# Nanobody variants against an ABM domain-containing protein

The target was a bacterial ABM domain-containing protein, possibly a single domain of a longer chain.

Target sequence: MIALVVTINIKPGFKDQFMASMMGDARGSNNDEPGCLRFDVLQDNEDENQIHLYEIYKDDAAVEAHRNAPHYVKWREECKDWFATENVRRLATPVYPPPEKWEKRAPVD

Starting nanobody sequence: EVQLLESGGGLVQPGGSLRLSCAASGFTFRYDNMYWVRQAPGKGPEWVSTISAFEDGTWYADSVKGRFTISRDNSKNTLYLQMNSLRAEDTAVYYCAKALRFIGNKPELYRGQGTLVTVSS

Co-folded model of the target and the binder:
Amino acid sequence: MIALVVTINIKPGFKDQFMASMMGDARGSNNDEPGCLRFDVLQDNEDENQIHLYEIYKDDAAVEAHRNAPHYVKWREECKDWFATENVRRLATPVYPPPEKWEKRAPVD
Amino acid sequence: EVQLLESGGGLVQPGGSLRLSCAASGFTFRYDNMYWVRQAPGKGPEWVSTISAFEDGTWYADSVKGRFTISRDNSKNTLYLQMNSLRAEDTAVYYCAKALRFIGNKPELYRGQGTLVTVSS
């Protein structure tokens, strides 16, 4: 089980476009990827152009499925010119809740 | 143990091209952002380029923008830097790097041994 904790810095002026595209990736990941157990989009409270992602995948194969998913590929292409800086990805292992307590979230619109 | 092994440096004339390679091992390459840093004689280190772990972005120092292209091949654990239109001021030791840790949003970098690029008539 793999957690990705991501921080994204959006170029000033591109927030609305970024958020529209981000929702497509989030909905696709949550709803259409069996191996994506969580995909949460969080607004930073101090920097309006900073977004945090909390992503949980079943295993490495699930991460690879996400990289190849049409909603991710679309997001990557749409957003590539809207990042102010590099995206910071921190690889982590879920400790709590225990791995056996993780269930895939129900679809959300 | 993290290892980063740069190659492809050498002597080249102004206007020429070189492609640097970096073989990576000892970590999960496809999950890490990768970096090129250079250090010219008598100067401090200079960030050159960054490529994201998922190839969702590339960034360049203004001094190399339009001339250098960073890329990666996750199947080979290899980072590349294509350097075109080389200039004398590009003369430096070029280091492949990865983050050891983040202090806030800023990476503390681990660098390889480097490869020397000399641009001279």

The site on the target included helical residues between D60 and K80, a loop from F83 to N87, and strand residues such as L4, T7, N9 and V88 to L91. Numbering is sequential along each chain and follows no antibody scheme.

All structures and binding changes came from computational prediction, not measurement. Each design was a single mutation of the best design so far, called the baseline, and was compared with it.

1. Y35D, in CDR1 of the starting nanobody, decreased predicted affinity. The tyrosine had rested against target E86 and hydrogen-bonded to it. Aspartate is shorter and could be repelled by that glutamate, but this design could not be placed reliably on the target, so its contacts were unknown. Y35 stayed.

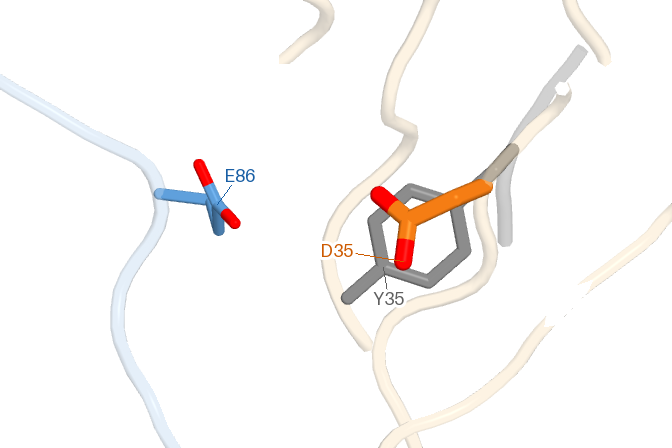
Y35D beside target E86, with the old side chain in gray, the new one in orange and the target in blue. Dashes in these pictures mark polar contacts in a single prediction; the text follows the consensus of the predictions, so the two can differ.

2. R30G, in CDR1, left predicted affinity about the same. Arginine had formed salt bridges with the target's helical D60 and E64, whereas glycine only grazed target R67. The bridges apparently added little net benefit, as often happens when water competes for charged groups. The baseline was unchanged.

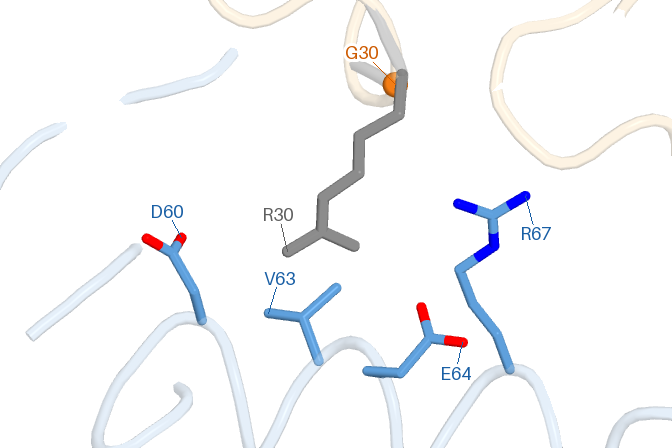
R30G with target D60, V63, E64 and R67.

3. R30W, at the same position, increased predicted affinity. Tryptophan gave up the salt bridges and lay against target V63, E64 and R67, while binder A53 lost its backbone hydrogen bond to R67. Covering the helix with a broad ring probably outweighed those losses. This design became the baseline.

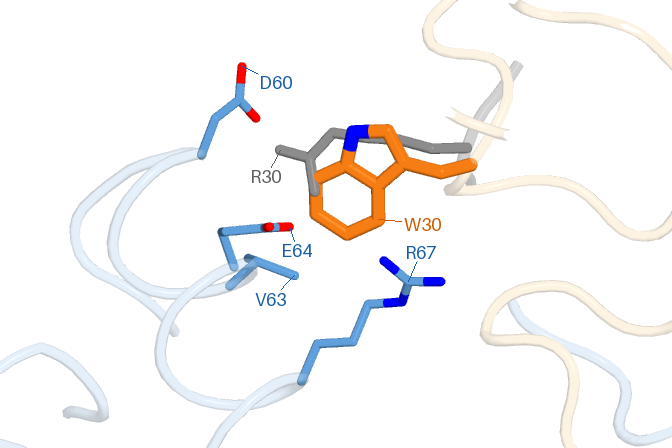
R30W with target D60, V63, E64 and R67.

4. With F102Y in CDR3, predicted affinity was higher. Either ring contacted target V88, although a backbone hydrogen bond to target R90 was absent in this design. Binder W59 gained a hydrogen bond to the backbone of target F83, and binder N33 exchanged its hydrogen bond to target E86 for close contact. These shifts did not clearly explain the gain. F102Y was carried forward.

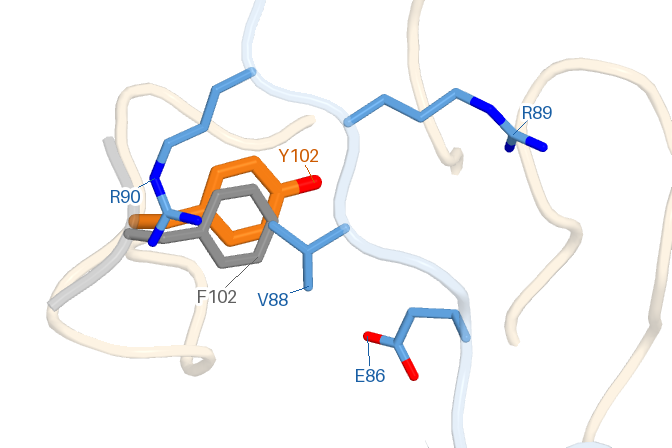
F102Y with target E86, V88, R89 and R90.

5. Y31F, in CDR1, made little difference to predicted affinity. Removing the hydroxyl removed a hydrogen bond to target D60, but the ring still touched target L4 and L91 and met R89 in place of V63. Among other shifts, binder E55 gained a salt bridge with target R76. The hydroxyl seemed dispensable, or its loss was offset. The baseline kept Y31.

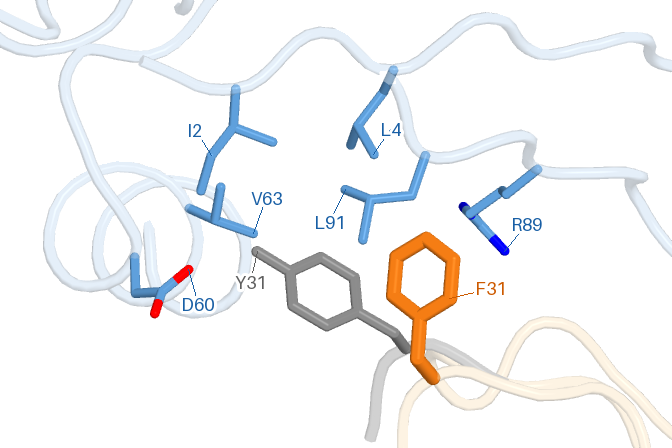
Y31F with target L4, D60, V63, R89 and L91.

6. Predicted affinity was much lower with N33D in CDR1. Asparagine had touched target E86 and hydrogen-bonded to the backbone of target N87. Aspartate formed a salt bridge with target R89 instead, and binder Y35 lost its hydrogen bond to E86. Replacing a hydrogen-bond donor with a negative charge probably suited this acidic loop poorly. The mutation was dropped.

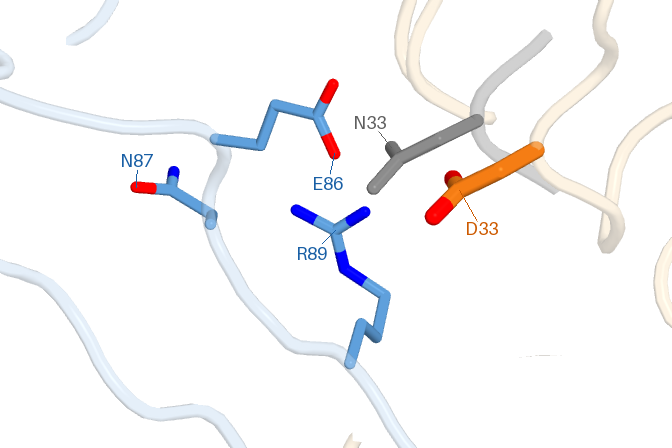
N33D with target E86, N87 and R89.

7. D56W, in CDR2, lowered predicted affinity. Aspartate had made a hydrogen bond to target N87 and a salt bridge with target R89. Tryptophan spread across the target's W75, R76, F83 and N87 and hydrogen-bonded to Y72. The wider contact apparently did not make up for the lost polar pairings, and D56 remained.

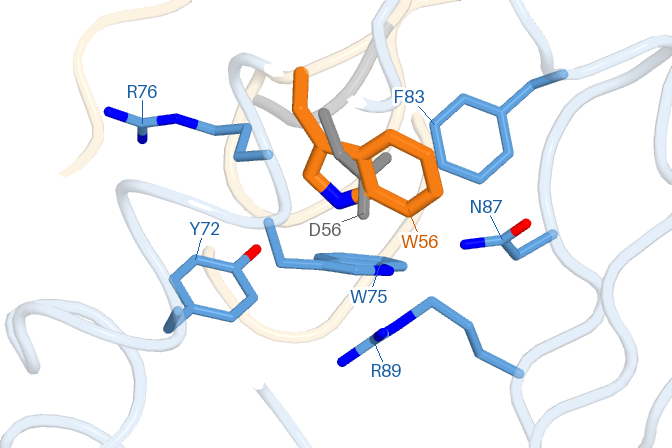
D56W with target Y72, W75, R76, F83, N87 and R89.

8. Predicted affinity increased with N105T in CDR3. Asparagine had only skimmed the target's strands, whereas threonine settled against T7 and V88 and hydrogen-bonded to N9. Its compact combination of methyl and hydroxyl groups probably matched this partly polar surface. N105T joined the baseline.

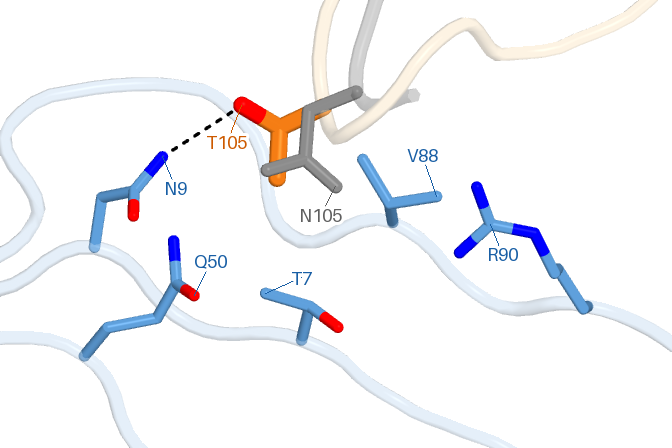
N105T with target T7, N9, Q50, V88 and R90.

9. The CDR2 mutation E55Y gave lower predicted affinity. Glutamate's salt bridge with target R76 gave way to ring contacts with target Y72, W75, F83 and N87, plus a hydrogen bond to N87. Neighbouring binder D56 switched to a salt bridge with R76, losing its bonds to N87 and R89. Disturbing that polar network may have cost more than the ring supplied, and E55 was retained.

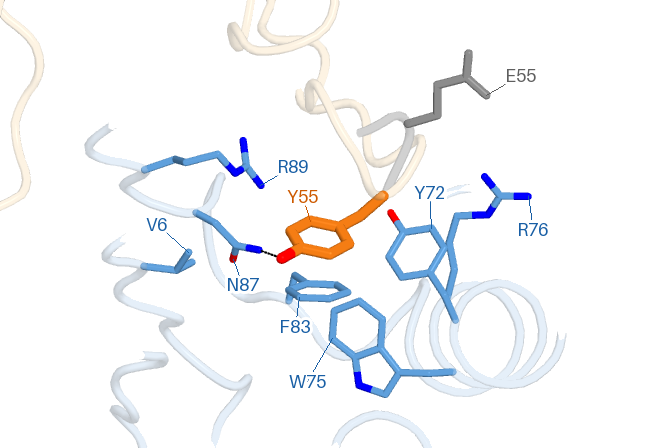
E55Y with target Y72, W75, R76, F83, N87 and R89.

10. Y31K, in CDR1, sharply decreased predicted affinity. Lysine formed a salt bridge with target D60 and still touched L91, but lost tyrosine's contacts with target L4 and V63. Since phenylalanine had been tolerated, this hydrophobic patch seemed to favor a ring over a charged chain. The baseline stood.

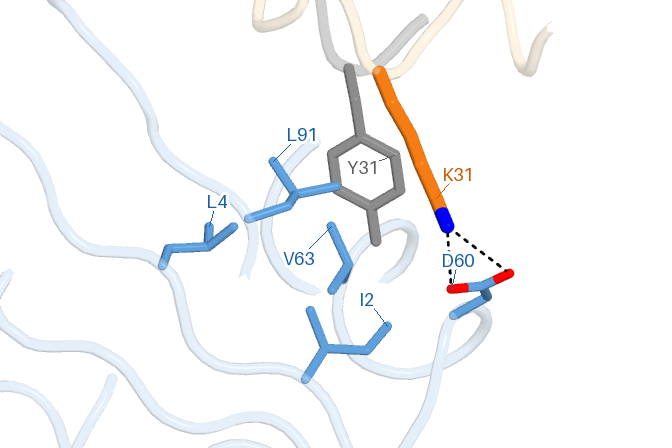
Y31K with target I2, L4, D60, V63 and L91.

11. With Y102L in CDR3, predicted affinity was far lower. Leucine kept the contact with target V88 and also touched R90. However, binder G104 lost its backbone hydrogen bond to R90, and binder T105 lost contact with target T7. A flat aromatic ring may have supported the surrounding CDR3 loop better than branched leucine did. Y102 stayed.

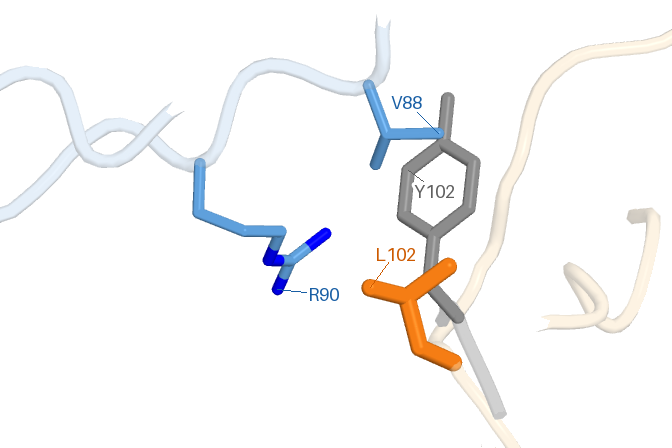
Y102L with target V88 and R90.

12. G57V, in CDR2, greatly increased predicted affinity. Glycine had made no consistent contact, while valine reached target K80 and F83. Binder E55 also gained contact with target W75 and F83, and binder S52 with target E86, although binder Y31 and F54 lost some contacts. Valine probably filled unused space where the target's helix met its loop, burying nonpolar surface. This design became the baseline.

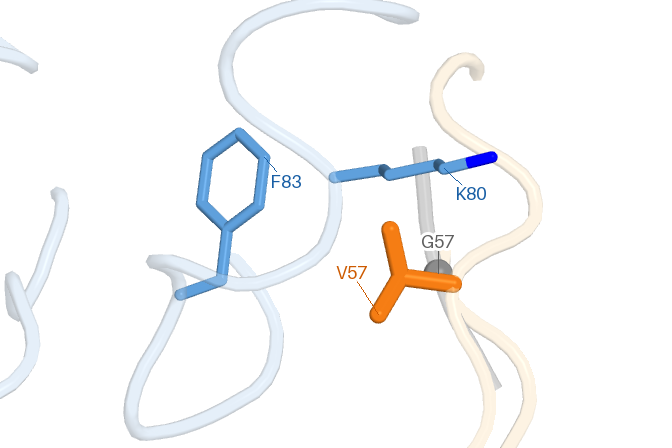
G57V with target K80 and F83.

13. Predicted affinity decreased with W59R in CDR2. Tryptophan had covered the target loop from F83 to E86 and hydrogen-bonded to the backbone of A84. Arginine offered only a salt bridge with E86, and binder V57 lost contact with target K80. Charge pairing seemed a poor substitute for covering the loop, and the mutation was not kept.

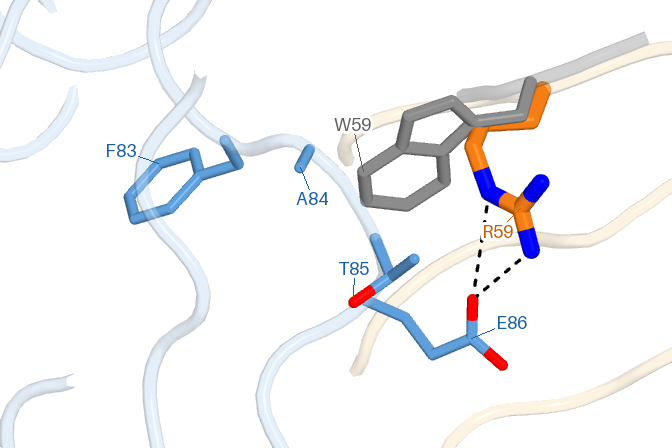
W59R with target F83, A84, T85 and E86.

14. T105G, in CDR3, led to lower predicted affinity. Glycine lost threonine's contact with target T7 and hydrogen bond to N9, and merely brushed V88. Binder G104 also lost its backbone bond to target R90, perhaps because the loop became more flexible. The baseline kept T105.

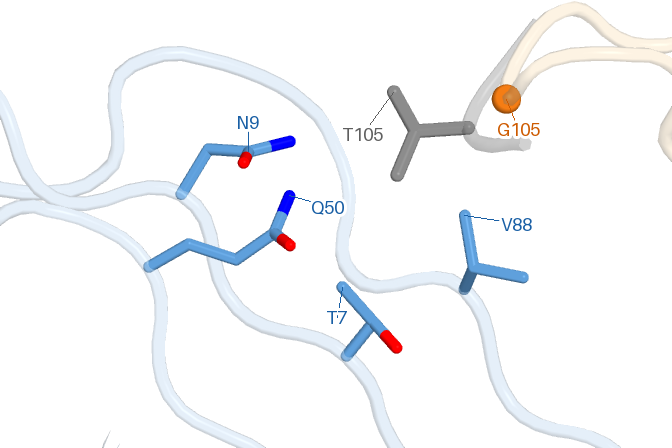
T105G with target T7, N9, Q50 and V88.

15. For W59L in CDR2, predicted affinity was lower. Of the target loop that tryptophan had covered, leucine reached only T85, and its side chain could not hydrogen-bond to A84. Binder Y31 and F54 regained contact with target L4, apparently without compensating. Hydrophobicity alone seemed insufficient here, and W59 remained.

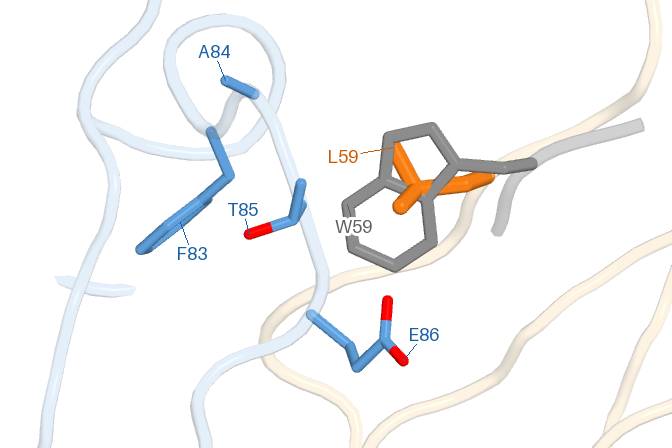
W59L with target F83, A84, T85 and E86.

16. S52R, in CDR2, caused a large decrease in predicted affinity. Serine had sat against target E86. Despite its complementary charge, arginine may have been too bulky for that space, although no reliable binding geometry emerged to support this explanation. The baseline did not change.

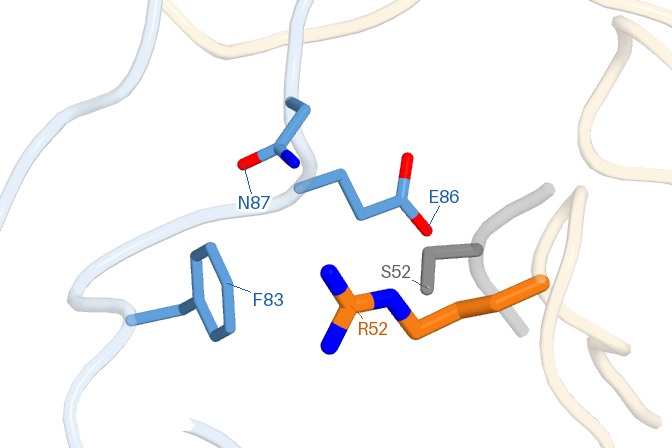
S52R with target F83, E86 and N87.

The best overall was design 12, which carried R30W, G57V, F102Y and N105T. Its predicted affinity was much higher than that of the starting nanobody, and its interface was modelled with confidence.

Final nanobody sequence: EVQLLESGGGLVQPGGSLRLSCAASGFTFWYDNMYWVRQAPGKGPEWVSTISAFEDVTWYADSVKGRFTISRDNSKNTLYLQMNSLRAEDTAVYYCAKALRYIGTKPELYRGQGTLVTVSS

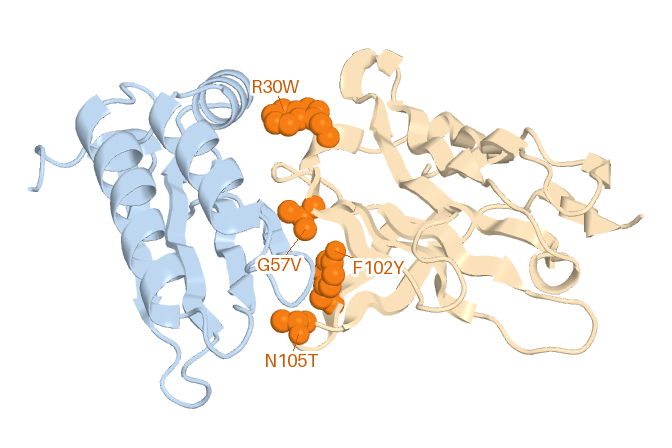
The final complex, with the target in pale blue, the binder in pale orange and side chains that differ from the start as orange spheres.

Against this target, the predictions favored aromatic side chains at several binder positions: W30 on the helix at V63, E64 and R67, a ring at 31 beside V63 and L91, W59 across the F83 to E86 loop, and Y102 on V88. Binder F54 also contacted target V63, R67 and R89, but was never varied. Compact branched side chains suited other spots, with binder V57 against target K80 and F83, and binder T105 against target T7, N9 and V88.

Around target E86 and N87, the predictions favored keeping the binder's neutral polar N33, Y35 and S52. They also favored the acidic E55 and D56 over the aromatic replacements tried. In the final model, E55 held the bonds to target N87 and R89 that D56 had made at the start. The changes to avoid, by these predictions, were acids at binder positions 33 and 35, arginine at 52, glycine at 105, and nonaromatic replacements at 31, 59 and 102, even when they offered a new salt bridge.